Scientist: The site on this CheY-like chemotaxis protein from Methylobacterium mixes greasy leucine, methionine and proline side chains with acidic and basic ones. How can a helical minibinder cover the former while accommodating the charges?

The target sequence is MSEPLRVLLVEDEALILMQLEMLLEDAGHLIVGTAMRAEEGVALLLETRPDLVFVDLRLAGDSSGVAVVQSAREIGGITCVFITANSRQLTDELEGAAAVIAKPFSGSVLEDTLAFLEQALRRPPPELAVPHGMRVAPAARESWALMEG

The starting binder is SEEVDETYEEIYRQVKREIDERFGLAELREEYEEAKDDREARRKLRERIAELGELLYERTEEEMAEYLLEEARRRR

Predicted complex (target, then binder):
Amino acid sequence: MSEPLRVLLVEDEALILMQLEMLLEDAGHLIVGTAMRAEEGVALLLETRPDLVFVDLRLAGDSSGVAVVQSAREIGGITCVFITANSRQLTDELEGAAAVIAKPFSGSVLEDTLAFLEQALRRPPPELAVPHGMRVAPAARESWALMEG
Amino acid sequence: SEEVDETYEEIYRQVKREIDERFGLAELREEYEEAKDDREARRKLRERIAELGELLYERTEEEMAEYLLEEARRRR
């Protein structure tokens, strides 16, 4: 059995948050915190030092998930994934996040994403292909040793 | 385009508001948290949450498709 991932959720939409919580609970991972604003997310980042952060680009109070990603990069050892309705506004570098998933999503997109991330974070290269709903930044493709297509 | 991307986000948020008004997402979250020790209740709530997620996707895609068709008609 693999060790649980420690996951921080920075999301202000109740439905998306519940979907993520359901997914993570079913997979046996630990939710170390939830935040609805970037400032709260950064504070929790510093306090909990998670393995993985799911973060929306636009958050409550006109705050931005980019601040969370940048803070995570300064700490190091933290993988950030955007889940956002604004994914098309992100350049290929994803502001330093490893990947992005567009909202809304259908079917098993979240499940496939988590399964892929479990492998990518624990034993790169992952055997699973990059899920159809996921864009991966060049730096993460390199870190995860993904085949260049 | 940037205009299309902004419209997509607006449609997404509109559909989400309609789902929230109809189904009460904040109340659903509260029920979900309160059911943490009741496996059957939690299972039923999970099914409902998953159904609402699919509805959000389907409705957003339908509304966006209608927008694009109307835009094509206006440009003639």

Colleague: We can compare candidates with the template, the best design so far. All structures and outcomes here are computed predictions, untested by experiment. Swapped residues belong to the binder, and the partners they touch belong to the target.

Scientist: What does Tyr12Thr + Arg29Trp do? Tyr12, in helix 1, hydrogen-bonds to Glu13 and lies against Ala85, Lys103 and Pro104. Arg29, in helix 2, covers Leu17 and Met18 and pairs with Glu21.

Colleague: It is inferior by the score. Trp29 covers Ala14, Leu17 and Met18 without the salt bridge, while Thr12 only grazes Pro104. Threonine is probably too short to replace the ring.

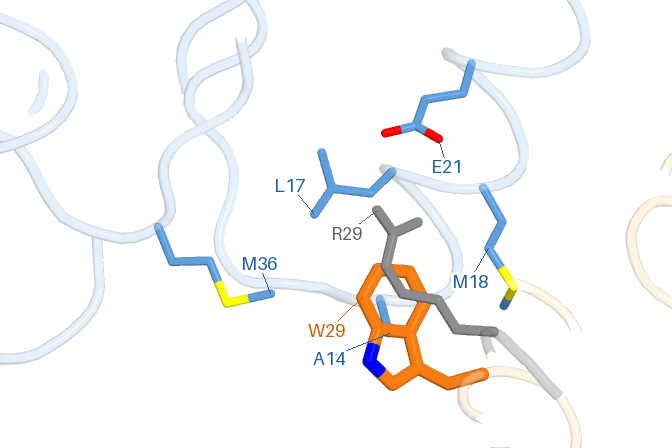
Arg29Trp near target Leu17, Met18 and Glu21, with the old side chain gray, the new one orange and target residues blue. The close-ups each come from a single predicted structure, whose polar contacts are dashed; a bond that most other predictions lack is treated as absent in the text.

Scientist: And Glu9Ser + Arg13His, in helix 1? Glu9 forms a salt bridge with Arg58 and a hydrogen bond with Asn86; Arg13 just brushes Arg58.

Colleague: The score is about level. Ser9 keeps the bond to Asn86, and His13 makes little contact, so the Arg58 bridge seems dispensable.

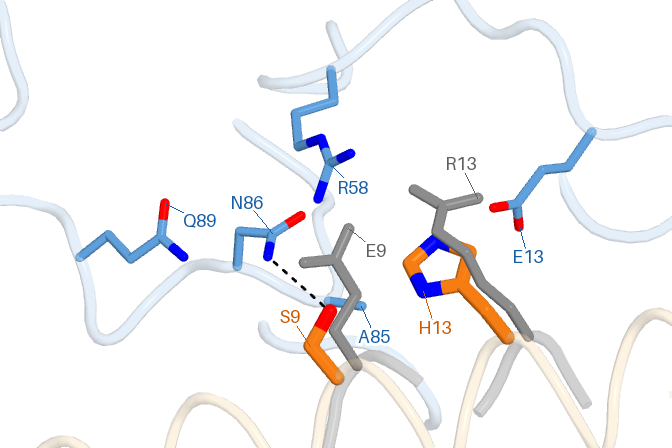
Glu9Ser + Arg13His near target Glu13, Arg58 and Asn86.

Scientist: In helix 3, Ile49 rests on Met18 and Met22, while Gly53 hardly reaches Leu15, Gln19 and Phe105. What about Ile49Leu + Gly53Asn?

Colleague: There is no real change. Leu49 touches Leu15 and Met18, and Asn53 hydrogen-bonds to Gln19 and the Phe105 backbone. Those bonds may merely repay the cost of stripping water from polar groups.

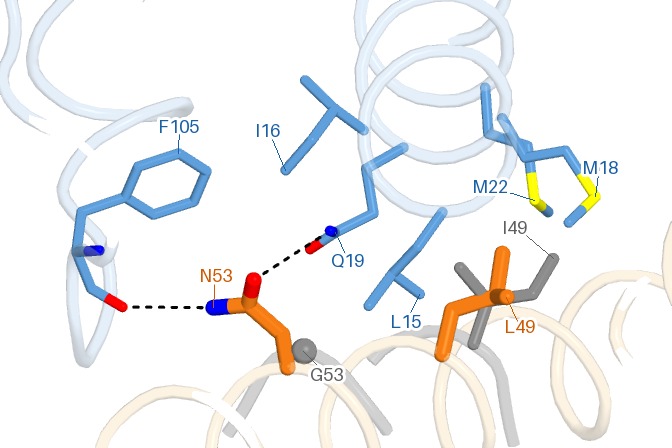
Ile49Leu + Gly53Asn near target Leu15, Gln19 and Phe105.

Scientist: Take Arg46Phe + Tyr57His, also in helix 3. Arg46 lies across Met22 and bridges Glu25 and Asp26; Tyr57 covers Pro104, Phe105 and Ser106.

Colleague: That candidate is far inferior. Phe46 touches Met22 and Leu23, and His57 loses Ser106. Phenylalanine cannot pair with the two acids, which is a likely cause.

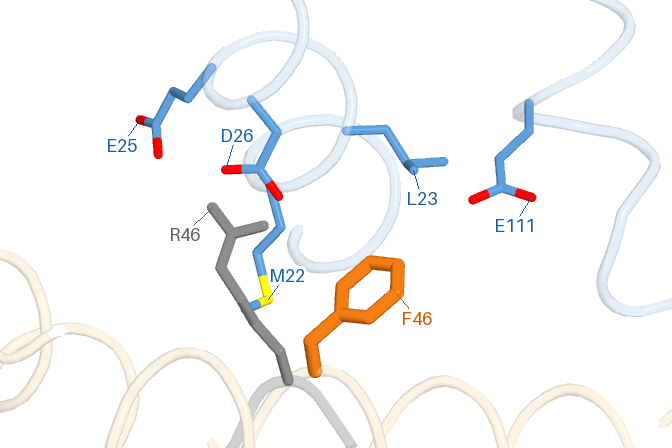
Arg46Phe near target Met22, Glu25 and Asp26.

Scientist: How does Tyr12Leu + Leu56Phe fare? Tyr12 bonds to Glu13, and Leu56, in helix 3, sits against Leu15.

Colleague: By the score, it is greatly inferior. Leu12 retains Ala85 and Pro104 but loses Glu13 and Lys103, while Phe56 still meets Leu15. Nonpolar packing alone may be insufficient at 12, though the larger ring at 56 could share the blame.

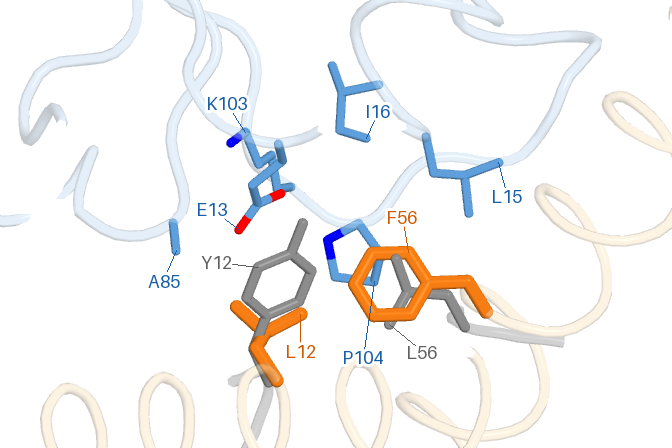
Tyr12Leu + Leu56Phe near target Glu13, Leu15 and Pro104.

Scientist: Consider Ile49Arg + Tyr57Leu, replacing the isoleucine on the two methionines and the ring over Pro104 to Ser106.

Colleague: The result is far inferior. Arg49 touches Met18 and Gln19, and Leu57 only Pro104. A charge on that greasy surface is plausibly costly, and the binder's Arg46 also loses its bridge to Glu25.

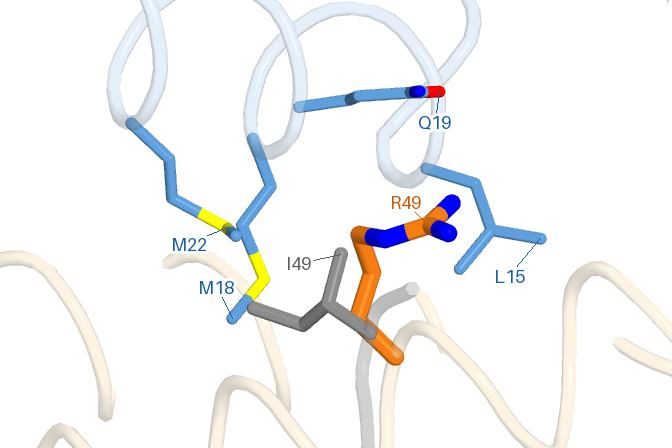
Ile49Arg near target Met18, Gln19 and Met22.

Scientist: What of Tyr12Asp + Arg29Phe, where the old residues engage Glu13 and Glu21, respectively?

Colleague: It comes out markedly inferior. Phe29 lies on Ala14 and Met18. Asp12 gives up the ring's packing and puts a negative charge beside Glu13, so repulsion probably contributes.

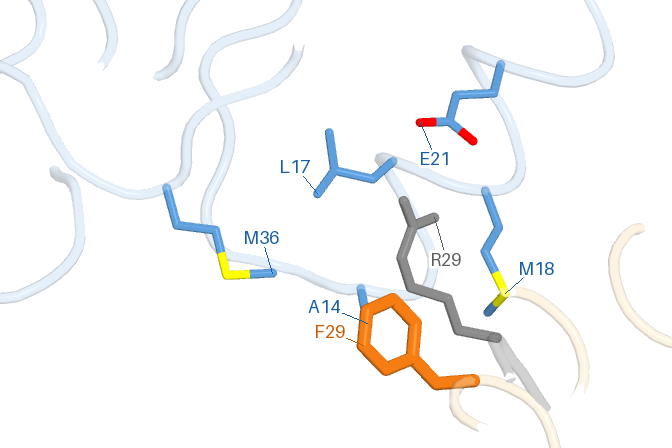
Arg29Phe near target Ala14, Met18 and Glu21.

Scientist: Arg42, in helix 3, pairs with Glu25, and Ile49 covers Met18 and Met22. What happens with Arg42Val + Ile49Leu?

Colleague: The score puts it as inferior. Leu49 keeps both methionines and adds Leu15, but Val42 scarcely reaches Met22. The binder's Arg46 loses Glu25 too, so leaving that acid without either arginine is the likelier problem.

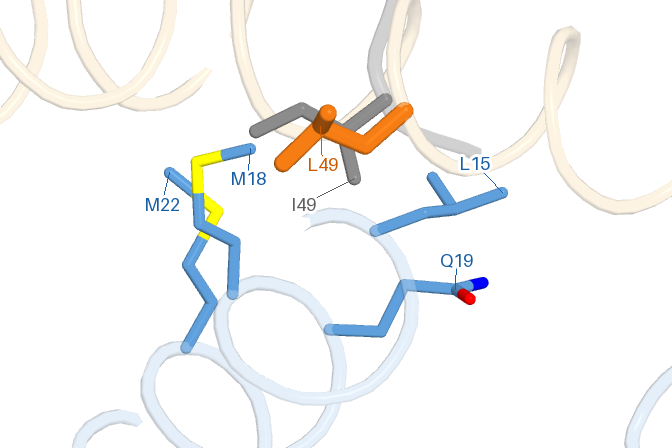
Ile49Leu near target Leu15, Met18 and Met22.

Scientist: How about Leu25Glu + Leu52Asp? The binder's Leu25, in helix 2, skims Ala14, Leu15 and Met18, while Leu52, in helix 3, contacts Leu15.

Colleague: This pair is inferior to the template. The new glutamate meets Ala14 and the aspartate meets Leu15. Such nonpolar partners presumably offer carboxylates nothing in exchange for lost water.

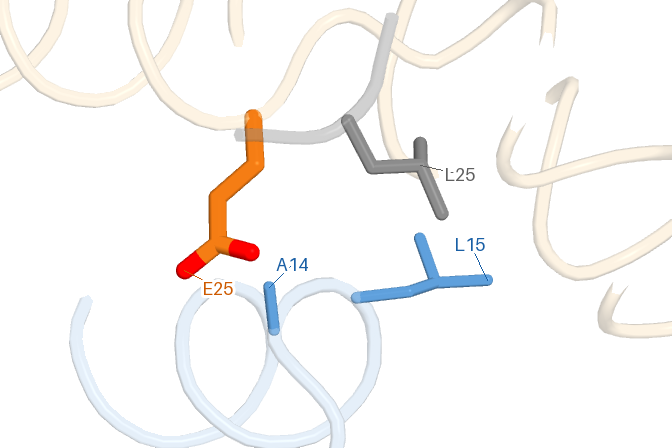
Leu25Glu near target Ala14 and Leu15.

Scientist: And Asp5Leu + Tyr57Leu? Asp5, in helix 1, forms a salt bridge with Arg88, and Tyr57 spans Pro104 to Ser106.

Colleague: It roughly ties. Leu5 leans on Arg88, and Leu57 touches Pro104 and Ser106. Neither the bridge nor the ring looks essential, which points toward Arg49 as the trouble in the earlier Tyr57Leu candidate.

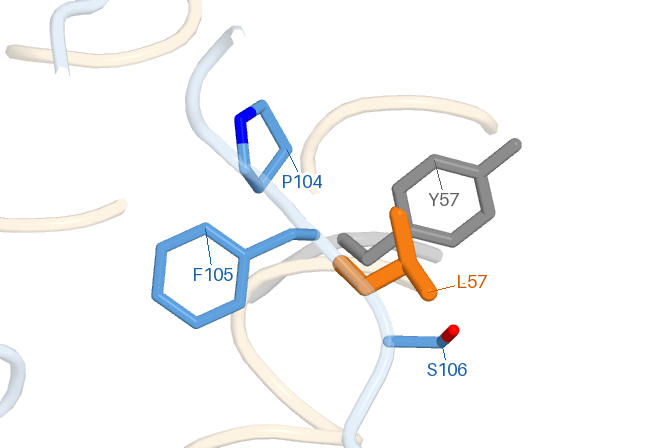
Tyr57Leu near target Pro104, Phe105 and Ser106.

Scientist: Where does Glu9Tyr + Arg46Val land? Glu9 engages Arg58 and Asn86, and Arg46 engages Met22, Glu25 and Asp26.

Colleague: It is much inferior by the score. Tyr9 lies against Arg58, Ala85 and Asn86, while Val46 keeps only Met22. Both uncharged replacements at 46 have now fared badly, suggesting that its charge matters, although neither comes alone.

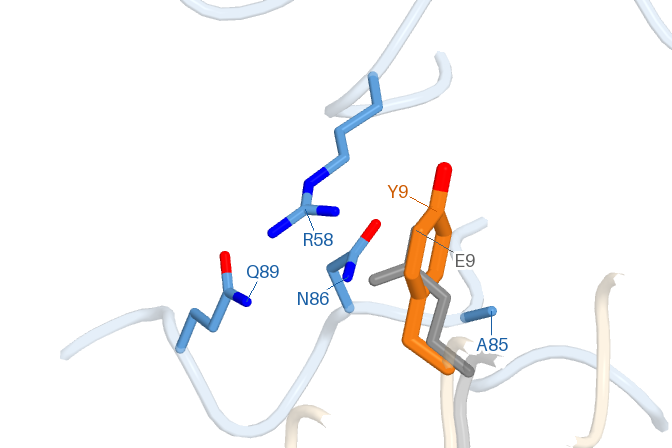
Glu9Tyr near target Arg58, Ala85 and Asn86.

Scientist: Lys16, in helix 1, pairs with Glu13, and Arg29 with Glu21. What follows from Lys16Glu + Arg29Leu?

Colleague: A far inferior candidate. Leu29 touches Ala14 and Met18, and Glu16 sits close to the target's Glu13. As with Asp12, two neighboring acids probably repel.

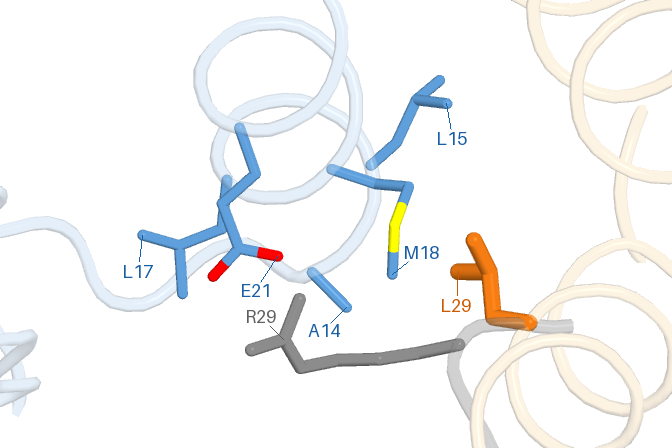
Arg29Leu near target Ala14, Met18 and Glu21.

Scientist: What about Tyr32Trp + Thr60Val? Tyr32, in helix 2, touches Met22 and hydrogen-bonds to Glu25; Thr60, in helix 3, rests on Pro104.

Colleague: This is superior by the score and becomes the template. Trp32 covers both Met18 and Met22 and hydrogen-bonds to Glu21, while Val60 stays on Pro104. The broad indole may suit methionines bordered by an acid, and a methyl may suit proline better than a hydroxyl does. Either swap could supply the gain.

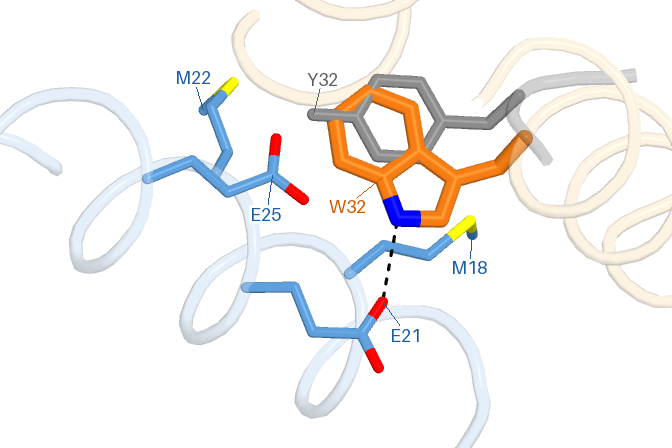
Tyr32Trp near target Met18, Glu21, Met22 and Glu25.

Scientist: In this template, Lys16 touches Glu13 and Leu15 without a salt bridge, and Arg46 still meets Met22 and both acids. What does Lys16Met + Arg46Lys give?

Colleague: A superior design, so both swaps carry forward in the new template. Met16 adds Ile16 to the lysine's contacts, and Lys46 preserves all of the arginine's partners. Trading an unpaired charge for nonpolar packing plausibly helps, though the two effects cannot be separated.

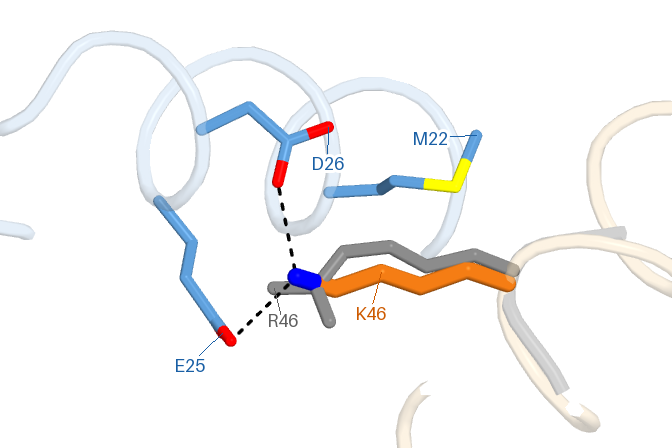
Arg46Lys near target Met22, Glu25 and Asp26.

Scientist: And Asp5Gly + Tyr12His? Asp5 now simply leans on Arg88, while Tyr12 contacts Glu13, Ala85, Lys103 and Pro104.

Colleague: The score hardly moves. Gly5 makes little contact, but His12 keeps all those partners and the Glu13 hydrogen bond. A ring able to donate that bond seems to be what threonine, leucine and aspartate lack.

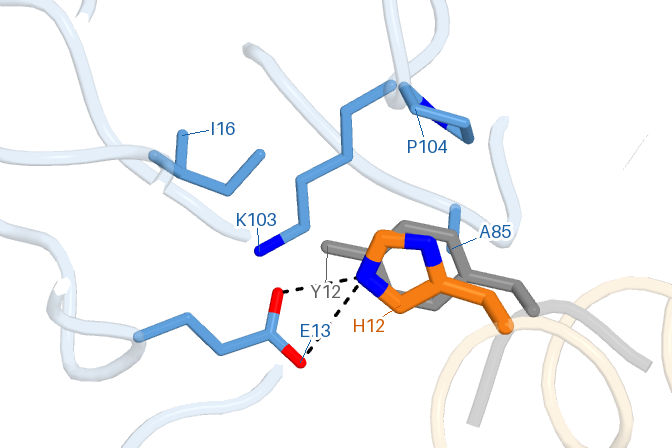
Tyr12His near target Glu13, Ala85, Lys103 and Pro104.

Scientist: How does Glu9Arg + Val60Ser compare? Glu9 bridges Arg58 and touches Ala85 and Asn86; Val60 sits on Pro104.

Colleague: It proves far inferior. Arg9 lies against the like-charged Arg58, and Ser60 has no lasting contact. The binder's Leu56 also leaves Pro104, so repulsion and an uncovered proline may both count.

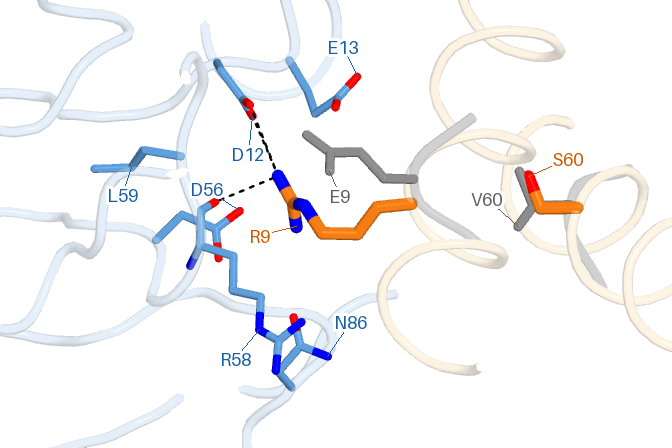
Glu9Arg + Val60Ser, with the old binder laid onto the new pose, near target Glu13, Arg58 and Asn86.

Scientist: Take Glu9Leu + Arg29Phe. Glu9 pairs with Arg58, and Arg29 pairs with Glu21 while covering Leu17 and Met18.

Colleague: The two designs are about equal. Leu9 touches Asn86, and Phe29 covers Ala14, Leu17 and Met18. Both bridges appear expendable here, so the earlier losses involving position 29 may owe more to the accompanying swaps at 12 and 16.

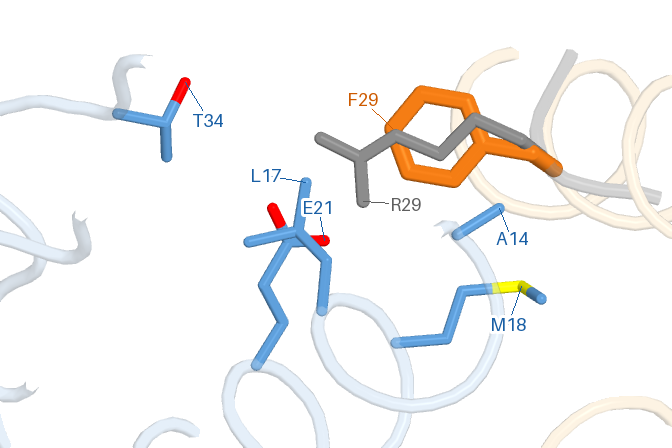
Arg29Phe near target Ala14, Leu17, Met18 and Glu21.

Scientist: What about Trp32Phe + Ala41Glu? Trp32 covers Met18 and Met22 and bonds to Glu21, while Ala41, in helix 3, has no regular partner.

Colleague: It is essentially unchanged by the score. Phe32 keeps only Met18, and Glu41 stays clear of the target. The contacts don't explain why so little is lost, which cautions against crediting tryptophan alone for the earlier gain.

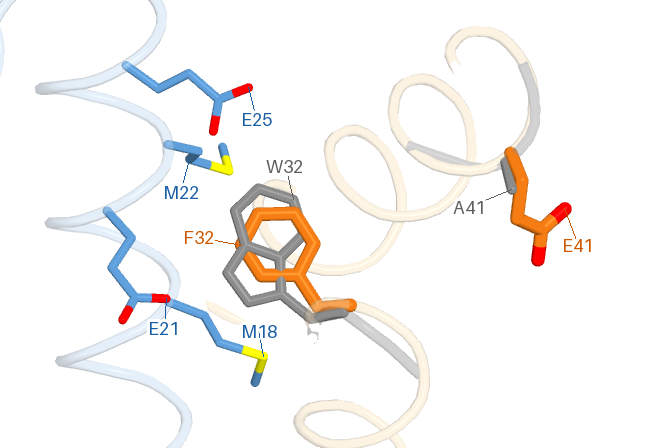
Trp32Phe + Ala41Glu near target Met18, Glu21 and Met22.

Scientist: Which design is best overall?

Colleague: The one carrying Lys16Met + Tyr32Trp + Arg46Lys + Thr60Val. It is far superior to the start by the score, with a confidently predicted interface.

Its sequence is SEEVDETYEEIYRQVMREIDERFGLAELREEWEEAKDDREARRKLKERIAELGELLYERVEEEMAEYLLEEARRRR

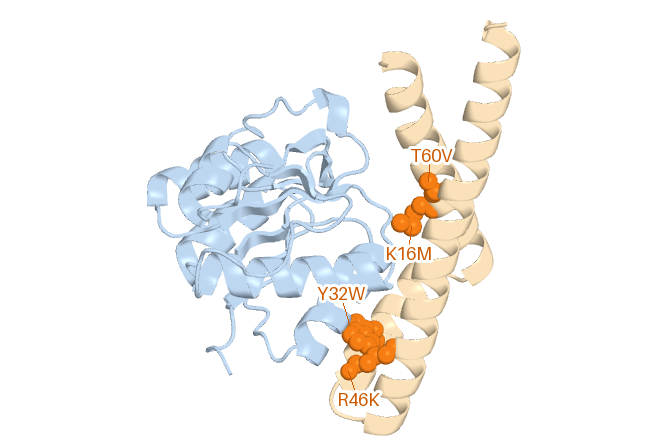
The final complex, with the target pale blue, the binder pale orange and side chains that differ from the start as orange spheres.

Scientist: So what does this target want from a binder?

Colleague: The predictions favor nonpolar cover for the target's Leu15, Ile16, Met18, Met22 and Pro104, supplied by methionine at binder position 16, an aromatic ring at 32, and aliphatic side chains at 25, 49, 52, 56 and 60. They favor tyrosine or histidine at 12, bonding to the target's Glu13, and positive charges at 42 and 46, facing its Glu25 and Asp26. Positions 5, 9, 29 and 57 tolerate some substitution.

Since the swaps come in pairs, the warnings are inferences too. The predictions disfavor acids at 12 or 16, arginine at 9, charges against the greasy patch, an uncharged residue at 46, and a side chain at 60 too small to reach the target's Pro104.